# Side-chain swaps in a nanobody directed at a mycobacterial oxidase

The target is pyridoxamine 5'-phosphate oxidase from Mycobacterium. The site spans strands, adjoining loops and nearby helices, and mixes nonpolar and charged side chains. All structures and binding outcomes here are computed, and none is measured.

Target sequence: MAQRELEELSDAECFELLATGRVGRLVYQDDLGPLAVPVNYAMAGHDIVLRVEGGAKQAAMAQPMLAFEVDHVDEGQQSAWSVLVRGPGAEVDMERIPALLREMDGHFPKPWALGIHNVWLRIVPTTITGRRLGGQRRSW

Starting nanobody (VHH) sequence: QVQLVESGGGLVQVGGSLRLSCVVSGSLFNIATIGWYRQAPGKRREMVADINNFGLTDYAGSVKGRFTISRDNAKKTSYLQMNNVKPEDTGVYYCRLLYRYEYWGQGTQVTVSS

Backbone model:
């Protein structure tokens, strides 16, 4: 008898899923309270590299802990997963990953207003959790 | 204050083995990513291996299958086991701790001779 259940993912499964995505949500605090902003990202090893607006980076770097969330819904397979990361923000070592940064630049939209510049932010994961939903409808 | 002290460097013959150690002071070790980097004369410091606080590792392509990074959180120590060393492995090996900021040790010299 097949069942569709919510499954808690291992750390390794969470990192594997992160490597498949391109968009996530950076979660941080500013003067108005919590924010969640969509960002393009890539993995450098197991760290998250993302491009953000300069004011957002300044606010994110001012706090000791960030959150980052990625999810995926596949309506055709009736499945979904989500991954939540917590960890500090850090600077990006531009010289270690120039190919990755060039690839990400090619996929990001250009700034819409003159004088606005995006900057790089890294998140070093210290906790990671994930959940997956999939399978067939439960039958009793 | 975070301090990193590398040890275990020295002279090793081509095809030989050497184990480097990095002892880290402070509480950040258990939640940080620990890495080993190396720098040959006249070259940039390059990544050799990383291990995060989840135990997940990454290796430079040039050392995969030959080098193994590990960590012992109780001893706040990372190890780099270097097997089947080659002349191009010669350089100063640095331990790096990454959390919010990067912290580096003083380096330990590895020289591979024929």
């Amino acid at each position: 008898m097949a069942q569709r259940e919510l499954e808690e993912l291992s750390d390794a499964e969470c990192f594997e899923l992160l490597a498949t995505g391109r968009v996530g949500r950076l979660v941080y605090q500013d003067d108005l309270g919590p924010l969640a902003v969509p960002v393009n990202y890539a993995m450098a090893g197991h760290d998250i590299v993302l491009r953000v607006e300069g004011g957002a980076k300044q606010a994110a770097m001012a706090q000791p802990m960030l959150a980052f969330e990625v999810d995926h819904v596949d309506e055709g397979q009736q499945s979904a997963w989500s991954v939540l990361v917590r960890g500090p923000g850090a600077e990006v070592d531009m010289e270690r990953i120039p190919a990755l940064l060039r690839e990400m630049d090619g996929h990001f939209p250009k700034p819409w207003a003159l004088g606005i510049h995006n900057v790089w932010l890294r998140i070093v994961p210290t906790t990671i959790t994930g959940r997956r939903l999939g399978g067939q409808r439960r039958s009793w | 204050q975070v301090q990193l002290v590398e040890s275990g460097g020295g002279l090793v013959q081509v095809g030989g083995s050497l184990r480097l150690s990095c002892v880290v002071s402070g509480s950040l070790f258990n939640i940080a990513t620990i890495g080993w980097y190396r720098q040959a004369p006249g070259k940039r410091r390059e990544m050799v291996a990383d291990i995060n606080n989840f135990g997940l590792t990454d290796y430079a392509g040039s050392v995969k299958g030959r080098f193994t990074i590990s960590r012992d959180n109780a001893k706040k120590t990372s190890y780099l086991q270097m097997n089947n060393v080659k002349p191009e492995d010669t350089g100063v090996y640095y331990c790096r701790l990454l959390y919010r900021y990067e912290y580096w040790g003083q380096g330990t010299q590895v020289t591979v001779s024929s």

Numbering runs sequentially along each chain and follows no antibody scheme. Each design is made from and compared with the best so far, called the working design.

## 1. D58S

D58S improves predicted target engagement over the starting nanobody. In binder CDR2, Asp58 hydrogen-bonds to target His46, whereas serine only grazes Gly45 and His46. The contacts do not explain the gain, though removing a negative charge near the acidic target residue Asp47 may help. Ser58 is carried forward.

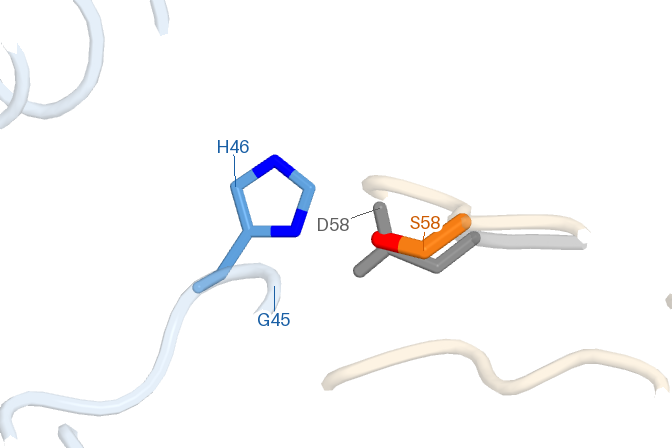
D58S beside target Gly45 and His46, with the old side chain gray, the new one orange and target residues blue. Only one of the repeated predictions is pictured each time, with dashes for its possible hydrogen bonds; some don't hold up in repeat predictions, and the text doesn't count them.

## 2. N52M/L56Y

The N52M/L56Y variant is predicted to perform far worse than the working design. In CDR2, Asn52 lies at the fringe of target Phe15 and His46, and Leu56 rests against both. With the larger replacements, no reliable complex emerges. Crowding is plausible, but either swap could be responsible.

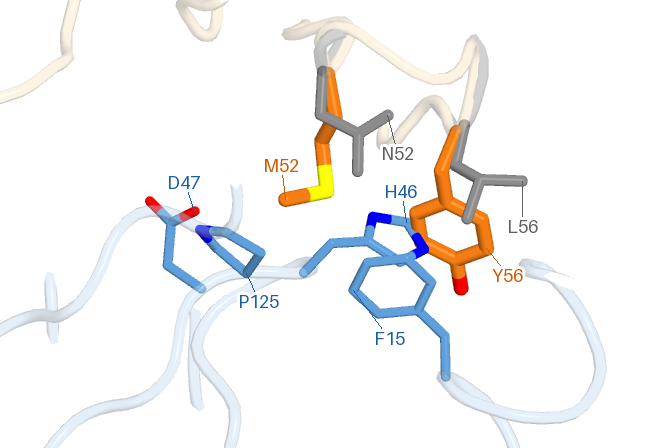
N52M/L56Y laid onto the earlier pose, near target Phe15, His46, Asp47 and Pro125.

## 3. R100M

R100M is unfavorable for predicted binding. Arg100 in CDR3 hydrogen-bonds to the backbone of target Met61 and Gln63 and lies against Pro88. Methionine is long but cannot donate those bonds, which probably explains why the variant has no dependable placement.

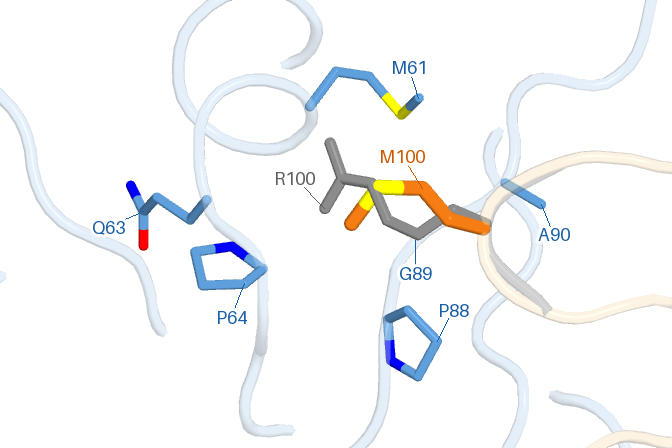
R100M near target Met61, Gln63, Pro64 and Pro88.

## 4. L98I

With L98I, predicted binding strengthens. Leu98 in CDR3 contacts target Arg122 and Val124; isoleucine keeps both and adds Ala90, while binder Thr33 gains packing against target Asp47. Branching closer to the backbone appears to suit this patch. Ile98 joins the working design.

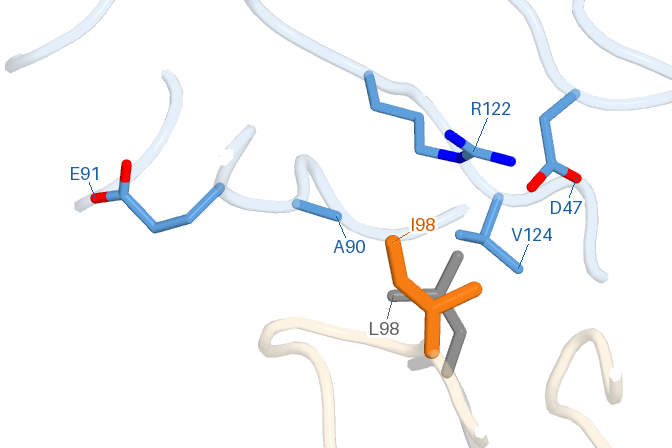
L98I among target Asp47, Ala90, Glu91, Arg122 and Val124.

## 5. N52Y/I98L

Benchmarked against the working design, N52Y/I98L ranks far lower for predicted binding. Asn52 sits against target His46 and Ile98 against Ala90, Arg122 and Val124, but the variant cannot be placed with confidence. It differs from design 1 only by Tyr52, suggesting that the ring is too bulky beside His46.

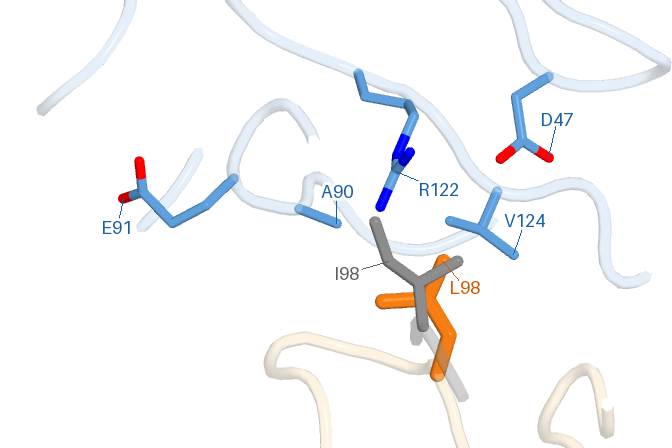
The I98L swap near target Ala90, Arg122 and Val124.

## 6. Y99V

Y99V greatly hurts predicted binding. Tyr99 in CDR3 covers target Pro88 and Thr126, and with valine the pose becomes uncertain. Aromatic rings stack well against proline, and a short, branched side chain probably cannot supply that surface.

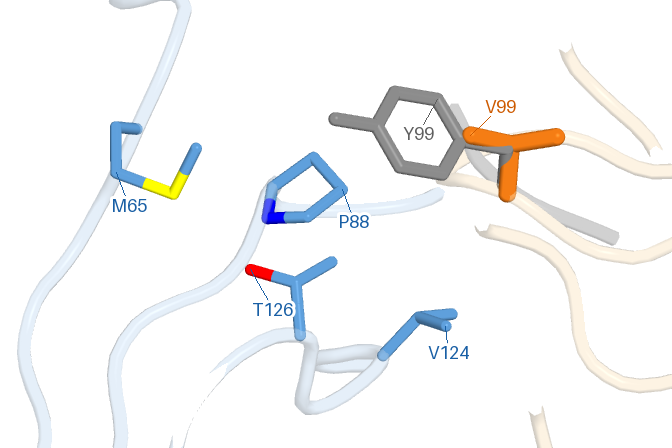
Y99V laid onto the earlier pose, near target Met65, Pro88, Val124 and Thr126.

## 7. I31R/L56M

Modelled engagement improves with I31R/L56M. In CDR1, arginine skims target Val124, Pro125 and Thr126 just as isoleucine does. In CDR2, Met56 retains leucine's contacts with target Phe15 and His46 and also reaches Ala12. The flexible methionine may fit this helix better, although neither swap is tested alone. Both are kept.

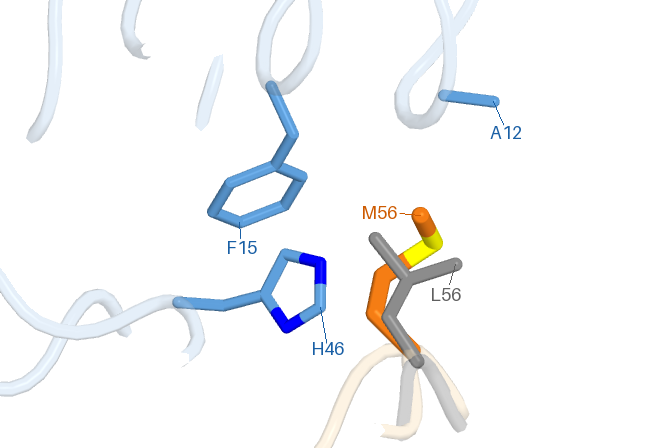
The L56M swap beside target Ala12, Phe15 and His46.

## 8. R31G/N53S

The R31G/N53S variant is expected to bind better than the working design. Binder position 31 remains peripheral to target Val124, Pro125 and Thr126. Asn53 in CDR2 by now only brushes Pro125 and Thr126, whereas serine hydrogen-bonds to the Pro125 backbone. That bond is a plausible contributor, but the glycine's effect cannot be separated from it. Both swaps are carried forward.

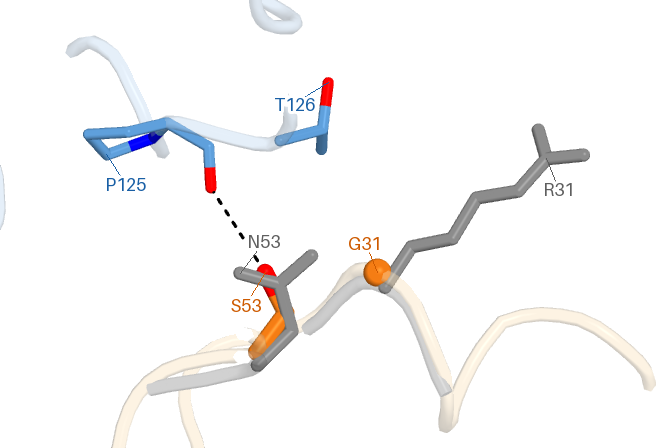
R31G/N53S beside target Pro125 and Thr126.

## 9. T33L

T33L is strongly unfavorable for predicted binding. Thr33 in CDR1 both nestles against target Asp47 and hydrogen-bonds to it. Leucine makes only glancing contact with Asp47, Arg122 and Val124. The likely cost is replacing the carboxylate's hydroxyl partner with a larger, nonpolar group.

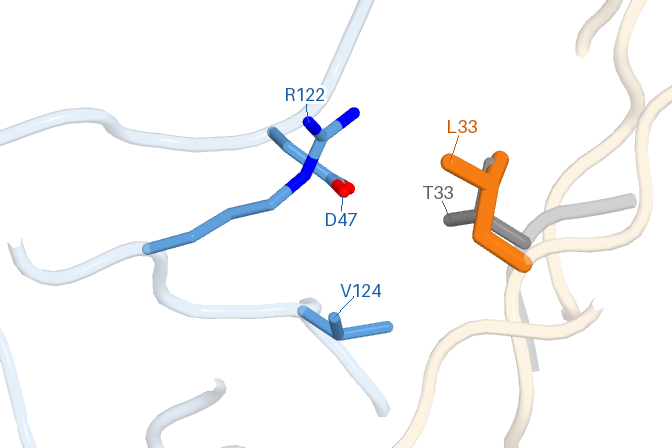
T33L near target Asp47, Arg122 and Val124.

## 10. R100N

With R100N, predicted binding weakens sharply. Binder Arg100 bonds to the backbone of target Met61 and Gln63, and the asparagine variant yields no trustworthy pose. Asparagine can donate hydrogen bonds but is short and neutral. Together with R100M, this suggests a need for both reach and a charged donor group.

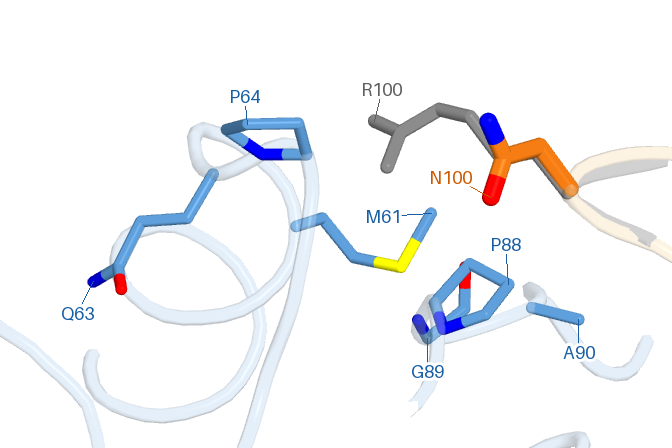
R100N laid onto the earlier pose, near target Met61, Gln63, Pro64 and Pro88.

## 11. F54L

F54L ranks about level with the working design for predicted binding. Phe54 in CDR2 lies among target Asp11, Phe15, Pro125, Thr126, Thr127 and Ile128. Leucine gives up Asp11 and Pro125 but keeps the rest, so nonpolar bulk seems to matter more than aromaticity. The working design retains Phe54.

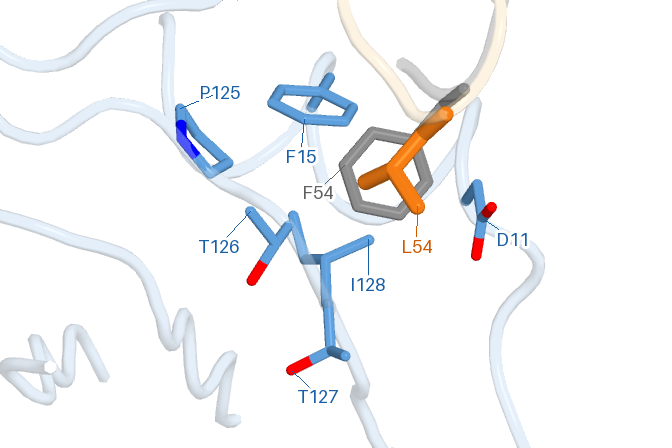
F54L among target Asp11, Phe15 and Pro125 through Ile128.

## 12. A32V/E102D

A32V/E102D hurts predicted binding. CDR1 position 32 stays marginal to target Val124. In CDR3, Glu102 forms a salt bridge with target Arg96, while the shorter aspartate merely approaches target Glu91.

Elsewhere, binder Tyr37 trades target Glu103 for Asp93, and binder Arg45 pairs with target Glu95. Binder Met47 loses target Glu103, and binder Met56 loses target Ala12. The interface appears to shift, possibly through loss of the Glu102 salt bridge, but neither swap is isolated.

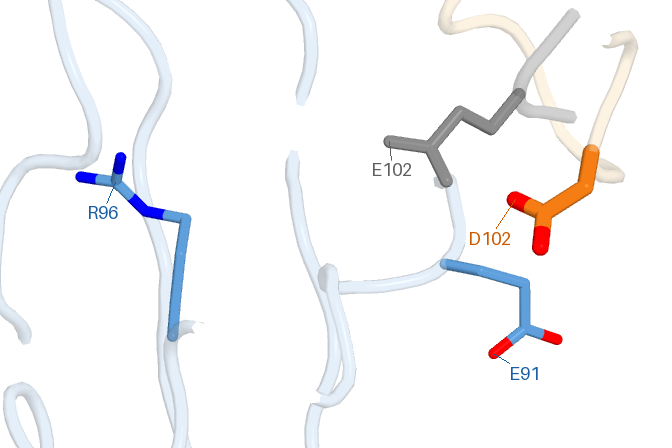
The E102D swap near target Glu91 and Arg96.

## 13. Y99I/R100S

Y99I/R100S greatly reduces modelled engagement. It removes both the CDR3 ring lying on target Pro88 and the arginine bonded to the Met61 and Gln63 backbone, and no convincing complex remains. Earlier single swaps at each position also fare poorly, so both changes may contribute.

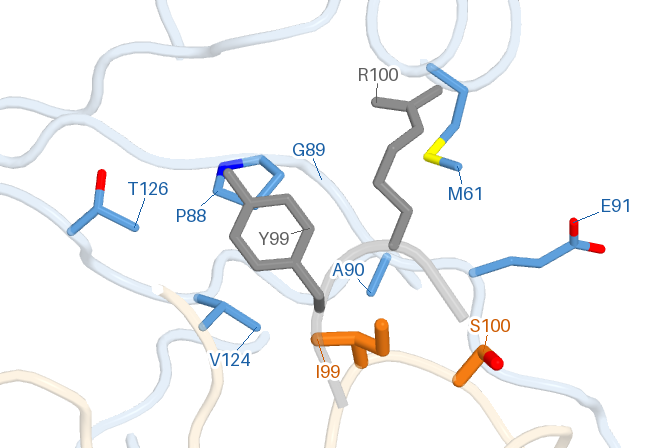
Y99I/R100S laid onto the earlier pose, near target Met61, Pro88, Val124 and Thr126.

## 14. D50I/F54H

The D50I/F54H variant is predicted to perform far worse than the working design. In CDR2, Asp50 has only slight contact with target Gly45, while Phe54 fills the patch around Phe15 and Ile128. The variant's placement is unresolved. Histidine may be too polar where leucine is tolerated, but Ile50 could also disturb the binder.

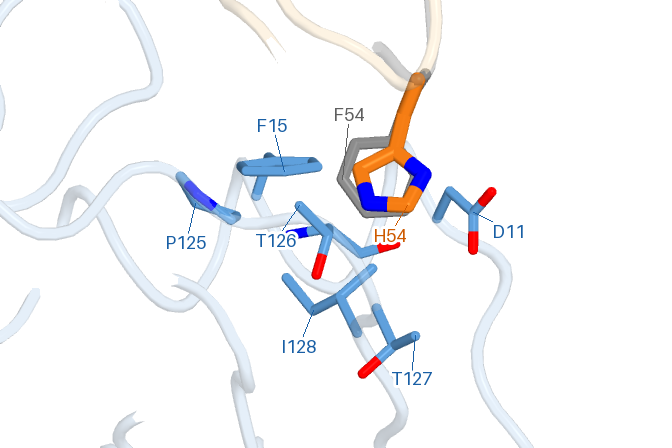
The F54H swap laid onto the earlier pose, among target Asp11, Phe15 and Pro125 through Ile128.

## 15. S58E/Y99F

S58E/Y99F is unfavorable for predicted binding. Binder Ser58 now hydrogen-bonds to target His46, whereas glutamate rests against Gly45 instead. Phe99 preserves tyrosine's contact with target Pro88, but binder Ile98 loses target Val124. An acid at position 58 may be unwelcome, consistent with design 1, although the missing tyrosine hydroxyl could matter too.

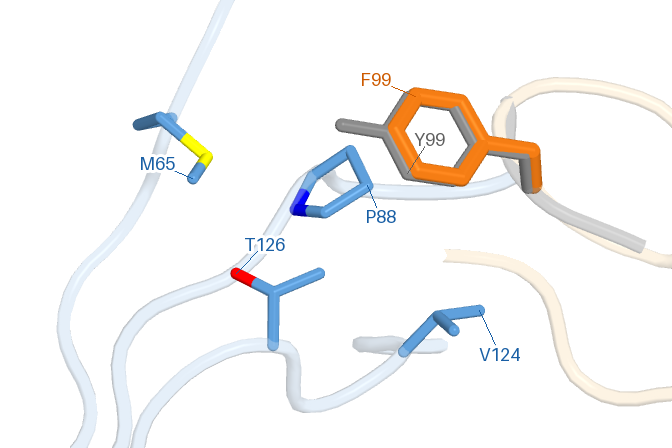
The Y99F swap near target Met65, Pro88, Val124 and Thr126.

## Final design and target preferences

Design 8 is the best overall, carrying I31G/N53S/L56M/D58S/L98I relative to the start. It ranks far above the starting nanobody for predicted binding, and its modelled interface is confident.

Final sequence: QVQLVESGGGLVQVGGSLRLSCVVSGSLFNGATIGWYRQAPGKRREMVADINSFGMTSYAGSVKGRFTISRDNAKKTSYLQMNNVKPEDTGVYYCRLIYRYEYWGQGTQVTVSS

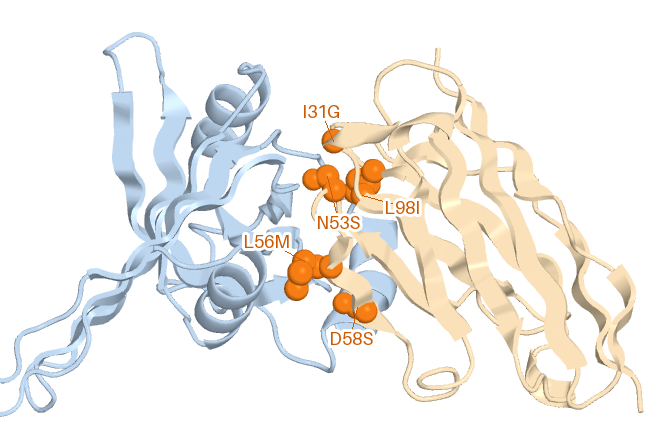
The final complex, with the target pale blue, the binder pale orange and side chains that differ from the start as orange spheres.

In CDR3, the predictions favor isoleucine at 98 against target Ala90, Arg122 and Val124, tyrosine at 99 over Pro88, and arginine at 100 reaching the Met61 and Gln63 backbone. Binder Glu102 pairs with target Arg96. The framework adds binder Tyr37 and Met47 against target Glu103, and Trp104 against target Arg96, none of them tested by swaps.

In CDR1 and CDR2, the predictions favor threonine at 33 for target Asp47, a sizeable nonpolar residue at 54 near Phe15 and Ile128, and serine at 58 beside His46. Binder Ser53 at the target Pro125 backbone and Met56 at Ala12 and Phe15 also appear suitable, though each is supported only by a paired swap.

The predictions argue against bulk at binder position 52, a larger nonpolar residue at 33, short aliphatic residues at 99 and the tested replacements for Arg100. More tentatively, they disfavor an acid at 58, histidine at 54 and a shorter acid at 102.